# Substitutions in a minibinder against a bacterial phage protein

The binder covers a largely helical surface of a phage protein from bacteria. Two helical stretches of this target, one near each end of its chain, present hydrophobic side chains edged by charged ones, and a nearby loop contributes two tyrosines.

Target sequence: MNGDKKISELLDNYKKPLKKLFKYDKSKARAFDKDSRSKVEGQKGIFVIFNNKQPIFVGQVGGYMTGYKITQKDLNDKLGQFNVKSDSGTARFRRVFAEQNSLDEAETKEIKAENYGLKFQFIKVKGNPSMINILEILALEYAKENDINLYNFL

Starting binder sequence: RYSWKRLRKLLKEFVKYLGLDDIDSDDEFLFYISVFLRFYANGDPDTPPDSEDEEKALEFFRRRFGR

The two are predicted to dock like this:
Amino acid sequence: MNGDKKISELLDNYKKPLKKLFKYDKSKARAFDKDSRSKVEGQKGIFVIFNNKQPIFVGQVGGYMTGYKITQKDLNDKLGQFNVKSDSGTARFRRVFAEQNSLDEAETKEIKAENYGLKFQFIKVKGNPSMINILEILALEYAKENDINLYNFL
Amino acid sequence: RYSWKRLRKLLKEFVKYLGLDDIDSDDEFLFYISVFLRFYANGDPDTPPDSEDEEKALEFFRRRFGR
């Protein structure tokens, strides 16, 4: 009973926040420049990247990594990886973005999210790396259920 | 039918299989749920399990899906 209740609450409590996460809101969406990202300094959780108001990518920071290690990075650090010329930790995003936008080799090497007007929205999570891992996967499942074609699936 | 309905059912089966109803620690409970979800989403993890409890969780998946 306790476990059944916890599972039901987990899934039911996050369905609405996930709907909001994927719904572009001009008043909440943030640009990728350093000043705009500073709002999420010190925070951990999950995020969605938008291009032209459409959700394109889900990511996280602060969950368990391969080998169950914990990063010291926060949301500002992780989102900043999308805003530098080259970064191996964002390789899938960069490959798919280049393909979707027909970028040539030189343009692909210079992808910075702010230069393409990309925005992000996020859900902050305090204190539990497992909760961040859970939310990332729930967000991906929400996207599949709602036919949201994220780069994560390409 | 819907992925969340199926996911809810599978998570409840997982909880019963591992006896997680008796766990007092929310962190430990959520850890097991996170292992379940990573396997559900991605298949076997790249790294081997590093605890008996994690190994039991992965065994559930192999029995349930890996016939």

The binder has 67 residues and three helices. Helix 1 follows the target's N-terminal helix, helix 2 reaches from target Lys6 across Ile134 and Ile137, and helix 3 meets target Tyr68. Each variant is made from, and compared with, the parent, meaning the leading design at that point. All structures and outcomes come from computation, and none has been confirmed by experiment.

## p.Arg38Glu and p.Ala41Leu

This pair of substitutions is expected to hurt binding. In helix 2, binder Arg38 hydrogen-bonds to target Tyr68, whereas the shorter glutamate only grazes target Ile137. Binder Leu41 keeps the alanine's contact with Ile137 and also reaches target Glu141. The lost bond may contribute, as may a new negative charge near Glu141.

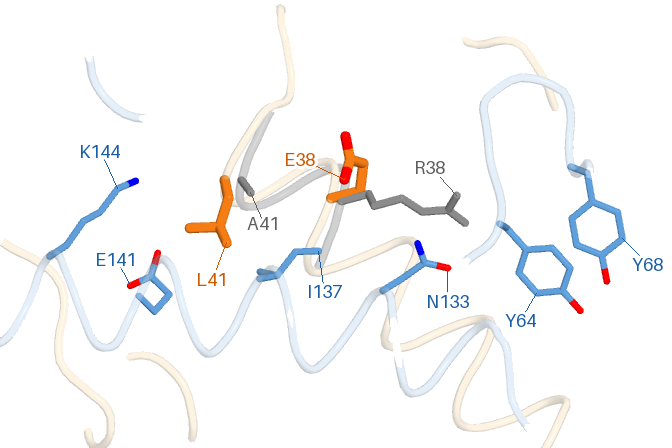
Substitutions p.Arg38Glu and p.Ala41Leu near target Tyr68, Ile137 and Glu141, with old side chains gray, new ones orange and target residues blue. Only one of the repeated predictions is pictured each time, with dashes for its possible hydrogen bonds; the text goes by what most predictions agree on, which may be fewer bonds.

## p.Leu37Arg and p.Glu54Asp

By the model, this variant is far less likely to bind. Binder Leu37, in helix 2, rests against target Ile134 and Ile137. Arginine keeps Ile137 but gives up Ile134 for target Asn133 and a salt bridge to Glu136, and binder Ser34 also leaves Ile134. Binder Asp54 preserves the hydrogen bond to target Tyr68 but makes less contact with it. The new salt bridge probably cannot repay the disturbed hydrophobic contacts.

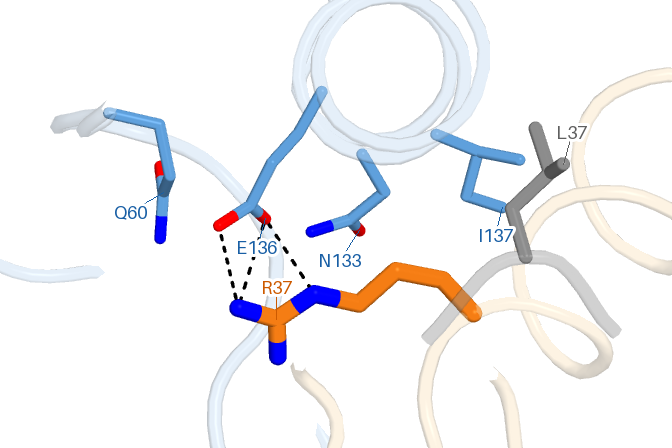
Substitution p.Leu37Arg beside target Asn133, Glu136 and Ile137, with the old binder laid onto the new pose.

## p.Arg8Lys, p.Leu30Ile and p.Phe31Ile

The variant carrying these three substitutions is inferior by the score. Binder Lys8 retains the salt bridge to target Asp12 but drops the hydrogen bond to target Ser8. Binder Ile30 still meets target Met131 and Ile134. The clearest change is at binder position 31, where phenylalanine lies against target Tyr64 and Tyr68 and isoleucine reaches neither. Binder Arg38 also loses Tyr68, so a weakened hold on the tyrosine loop is a plausible cause.

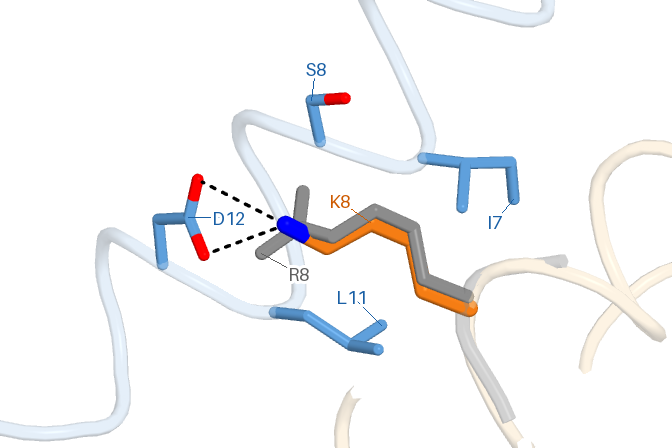
Substitution p.Arg8Lys beside target Ser8, Leu11 and Asp12.

## p.Leu11Tyr and p.Asp27Thr

Together these substitutions are predicted to be very harmful. In the parent, binder Leu11 of helix 1 touches target Ile7, and binder Asp27 of helix 2 hydrogen-bonds to target Asn128. The variant cannot be placed reliably on the target, so its contacts are unknown. A bulky, partly polar ring may fit poorly beside Ile7.

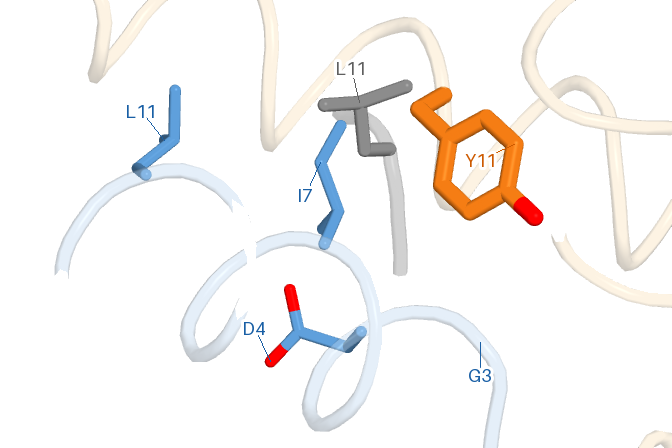
Substitution p.Leu11Tyr near target Ile7 and Leu11.

## p.Arg8Ala and p.Leu11Phe

This variant is much less likely to bind, by the model. Again no dependable arrangement of the complex emerges. Alanine at binder position 8 cannot form the salt bridge to target Asp12, and phenylalanine puts another ring next to target Ile7. Both aromatic replacements of binder Leu11 accompany large losses, which suggests limited room, although neither is tested alone.

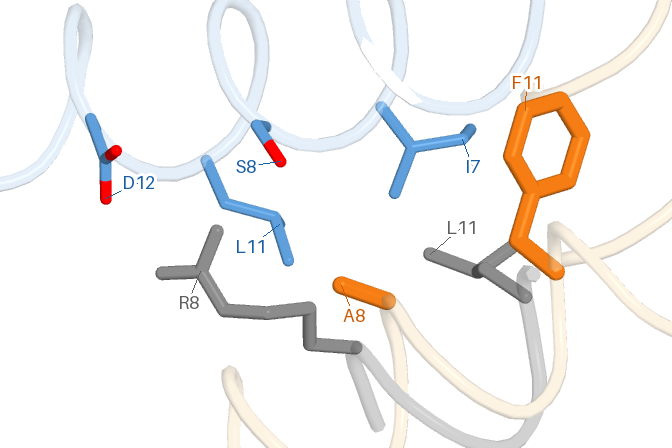
Substitutions p.Arg8Ala and p.Leu11Phe near target Ile7, Leu11 and Asp12, with the variant laid onto the earlier design's pose.

## p.Tyr2Lys and p.Phe31Trp

These substitutions are predicted to be harmless but bring no clear gain, and the parent stays. Binder position 2, in the N-terminal loop, only brushes target Glu145 with either residue. Binder Trp31 meets target Tyr64 and Tyr68 as phenylalanine does. Since isoleucine loses both, an aromatic ring seems to be what maintains these contacts.

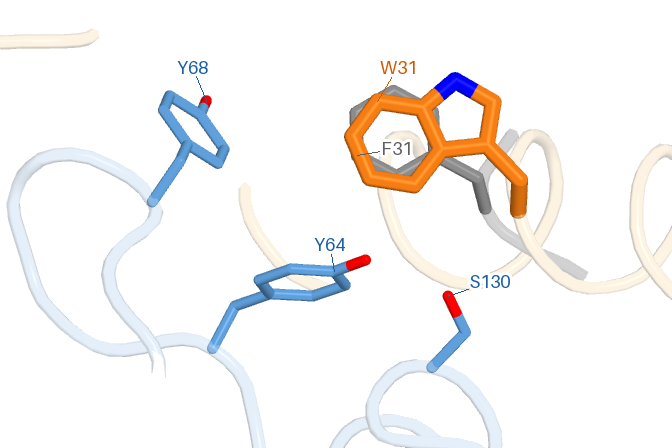
Substitution p.Phe31Trp beside target Tyr64 and Tyr68.

## p.Leu18Ala and p.Asp26Glu

The model makes this variant more likely to bind, and it becomes the parent. Binder position 18 has no consistent target partner before or after. Binder Glu26, in helix 2, keeps the aspartate's salt bridge to target Lys6. Target Met1 gains a backbone hydrogen bond with binder Asp21 and a contact with binder Phe29, while binder Asp50 reaches target Tyr68. The longer acid may let the binder settle against the target's N-terminus, though either substitution could be responsible.

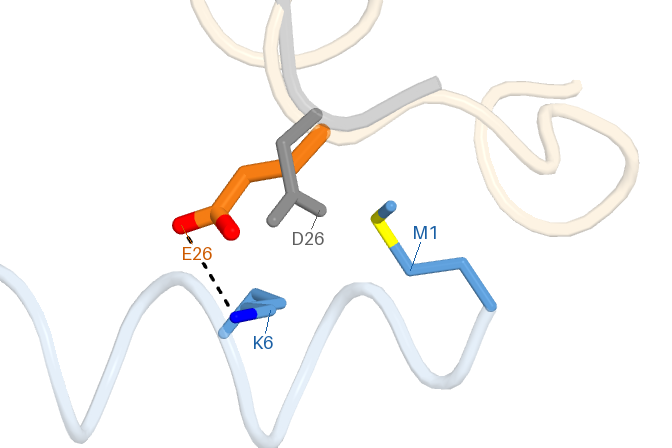
Substitution p.Asp26Glu near target Met1 and Lys6.

## p.Phe29Tyr, p.Leu30Gly and p.Asp50Glu

This combination is expected to hurt binding severely. In the parent, binder Phe29 nestles among target Met1, Gly3, Lys6 and Ile7, binder Leu30 covers target Ile134, and loop residue Asp50 touches target Tyr68. The variant has no trustworthy placement. Glycine removes a hydrophobic side chain and tends to destabilize helices, while tyrosine adds a hydroxyl to a closely surrounded ring; either could explain the loss.

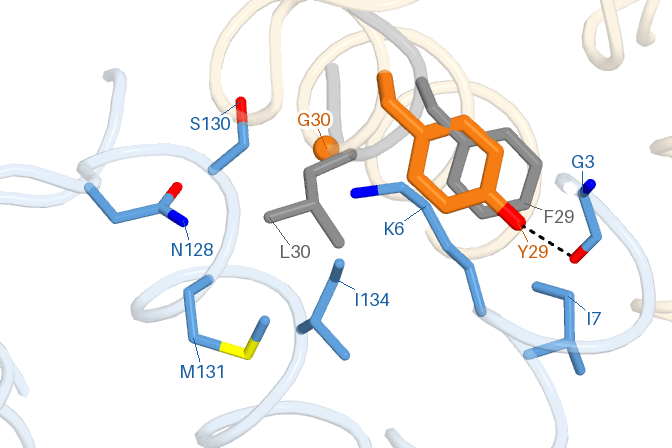
Substitutions p.Phe29Tyr and p.Leu30Gly near target Gly3, Lys6, Ile7 and Ile134.

## p.Ile23Phe, p.Asp24Met and p.Asp27Asn

By the score, this variant is inferior to the parent. Binder loop positions 23 and 24 have only faint target contacts to lose, and binder Asn27 still hydrogen-bonds to target Asn128. Their neighbours change more: binder Asp21 loses its bonds to the backbone of target Met1 and Gly3, and binder Glu26 its salt bridge to target Lys6. Two large nonpolar residues may reshape the loop that positions these groups.

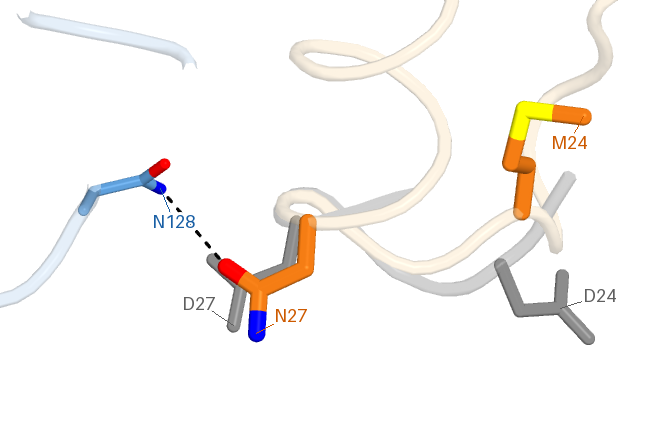
Substitutions p.Asp27Asn and p.Asp24Met, with target Asn128.

## p.Ile23Thr and p.Pro49Ala

These loop substitutions leave predicted binding essentially unchanged and are not kept. Binder Thr23 skims target Met1 just as isoleucine does, and binder position 49 has no lasting target contact either way. The adjacent Asp50 lets go of target Tyr68 without evident cost, suggesting that this contact is dispensable.

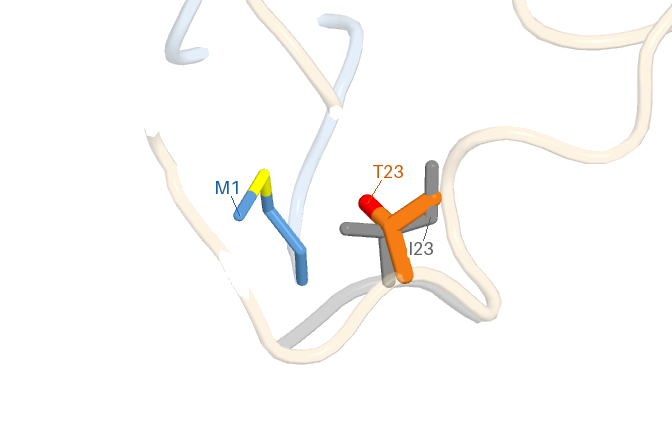
Substitution p.Ile23Thr beside target Met1.

## p.Lys12His and p.Arg38Tyr

This pair is expected neither to help nor to hurt, so the parent remains. In helix 1, binder His12 keeps the lysine's contacts with target Asp4 and Ile7, but hydrogen-bonds to Asp4 instead of target Ser8. Binder Tyr38 finds no regular partner. In this parent Arg38 has only marginal contact with target Tyr68 and Ile137, so there may be little to lose.

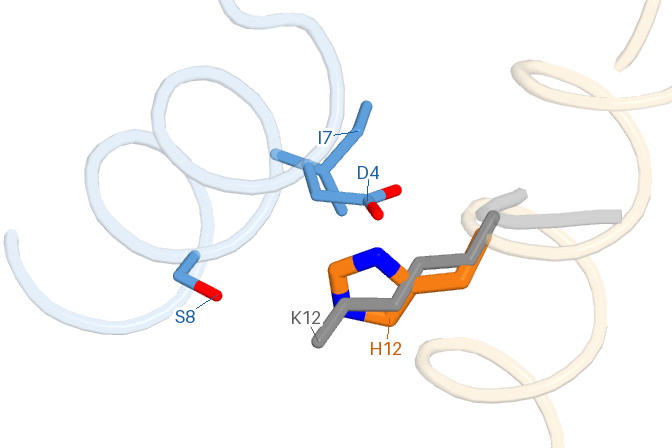
Substitution p.Lys12His beside target Asp4, Ile7 and Ser8.

## p.Tyr2Leu, p.Arg8Lys and p.Asp53Ser

The resulting variant is superior by the score, and all three substitutions are carried forward. Binder Leu2 gives up the contacts that tyrosine makes in this parent with target Glu141 and Lys144. Binder Lys8 keeps target Leu11 and the Asp12 salt bridge but loses Ser8, and Ser53 in helix 3 stays clear of the target. These contacts do not explain the gain. They do suggest that the earlier loss involving p.Arg8Lys arose from its companions.

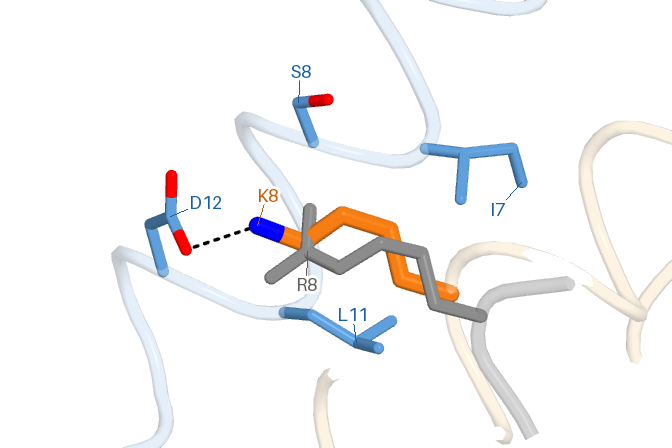
Substitution p.Arg8Lys beside target Ser8, Leu11 and Asp12.

## p.Arg6Glu and p.Ile23Thr

Predicted to be helpful, these two substitutions enter the parent. Binder position 6, in helix 1, does not engage the target with either charge. Binder Thr23 now rests on target Met1, which isoleucine scarcely reaches. Because p.Ile23Thr gives no gain alongside p.Pro49Ala, the benefit may depend on context or come from Glu6, which could stabilize its helix by pairing with nearby lysines.

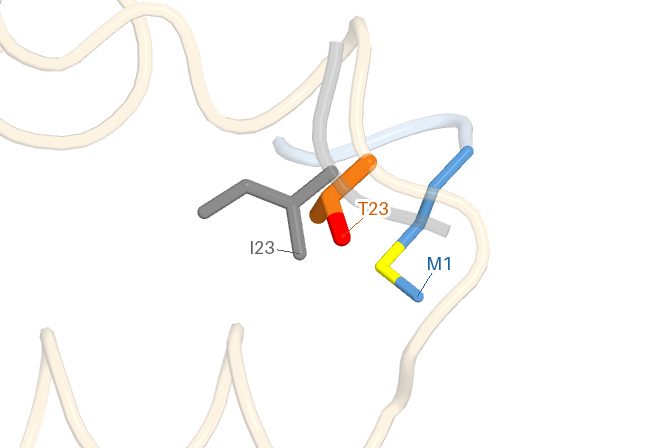
Substitution p.Ile23Thr beside target Met1.

## p.Leu2Tyr, p.Val35Ile and p.Arg38Val

This variant is less likely to bind, by the model. The restored binder Tyr2 has no persistent target contact. Binder Ile35 makes fuller contact with target Tyr68, but Val38 cannot supply the hydrogen bond that arginine makes to it in this parent, and binder Leu30 slips off target Met131. Replacing Arg38 thus accompanies a loss in both parents where that bond is present, though other substitutions share each result.

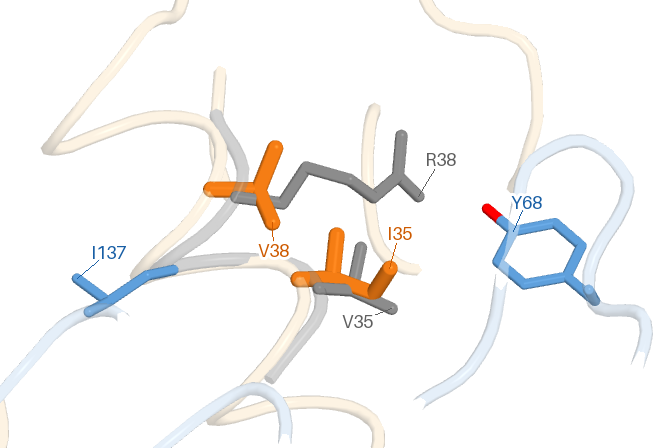
Substitutions p.Arg38Val and p.Val35Ile near target Tyr68 and Ile137.

## p.Lys12Glu and p.Phe29Leu

These substitutions are predicted to be harmful. Binder Glu12 retains target Ile7 but loses Asp4 and Ser8; unlike lysine or histidine, it would be expected to repel the aspartate. Binder Leu29 still touches target Met1 and Lys6 but no longer reaches Gly3 or Ile7. Both changes plausibly loosen the grip on the target's N-terminal helix.

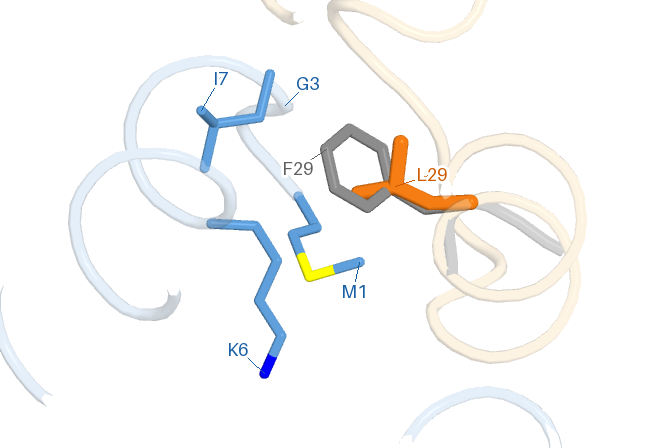
Substitution p.Phe29Leu near target Met1, Gly3, Lys6 and Ile7.

## p.Phe61Tyr and p.Arg67Gln

This pair is expected to help and is retained. Neither binder position 61, in helix 3, nor the terminal position 67 has a sustained target contact, before or after. Binder Leu7 gains a contact with target Leu11, but the substituted side chains offer no direct explanation, and the effect may act through the binder's own fold.

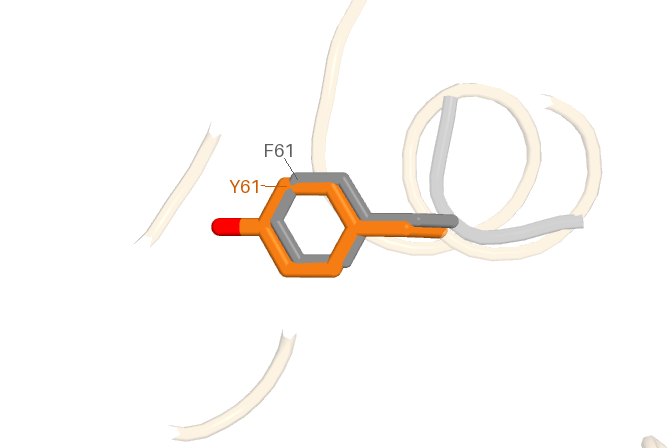
Substitution p.Phe61Tyr, with no target residue close enough to be drawn.

## The resulting design and the target's preferences

This last variant is the best overall, far superior to the starting binder by the score, and its interface is predicted with confidence.

Final binder sequence: RLSWKELKKLLKEFVKYAGLDDTDSEDEFLFYISVFLRFYANGDPDTPPDSESEEKALEFYRRRFGQ

It carries p.Tyr2Leu, p.Arg6Glu, p.Arg8Lys, p.Leu18Ala, p.Ile23Thr, p.Asp26Glu, p.Asp53Ser, p.Phe61Tyr and p.Arg67Gln. Most lie at the margin of the interface or outside it, and none is tested alone.

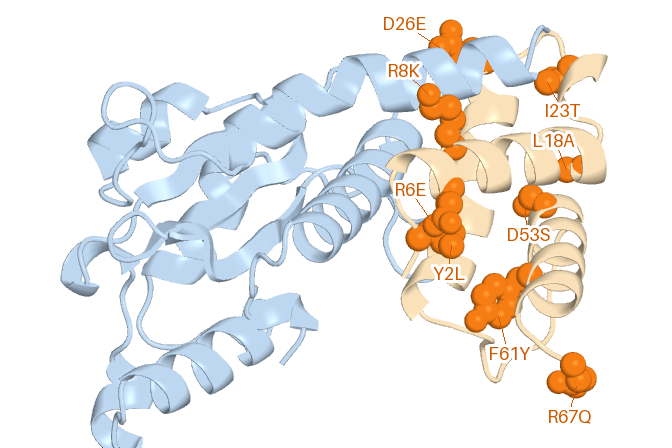
The whole final complex, with the target pale blue, the binder pale orange and side chains that differ from the start as orange spheres.

The predictions favor preserving the hydrophobic centre: binder Leu11 and Phe29 against target Ile7, and binder Leu30 and Leu37 over target Ile134. Binder position 31 suits phenylalanine or tryptophan against target Tyr64 and Tyr68. Binder Trp4, which spans target Leu11, Lys15, Leu18 and Leu138, and Ile33, which bridges target Ile7 and Ile134, also carry the modelled interface but are never varied.

At the rim, the predictions favor a positive side chain at binder position 8 for target Asp12, lysine or histidine at 12 for target Asp4, and an acid at 26 for target Lys6. Binder Asp21, Asp27 and Glu54 supply hydrogen bonds to the target's N-terminal backbone, Asn128 and Tyr68, respectively, and Arg38 is worth keeping where it bonds to Tyr68.

With the caveat that all are tested in combination, the binder changes to avoid are rings at 11, an acid at 12, large nonpolar residues at 23 and 24, tyrosine or leucine at 29, glycine at 30, isoleucine at 31 and arginine at 37.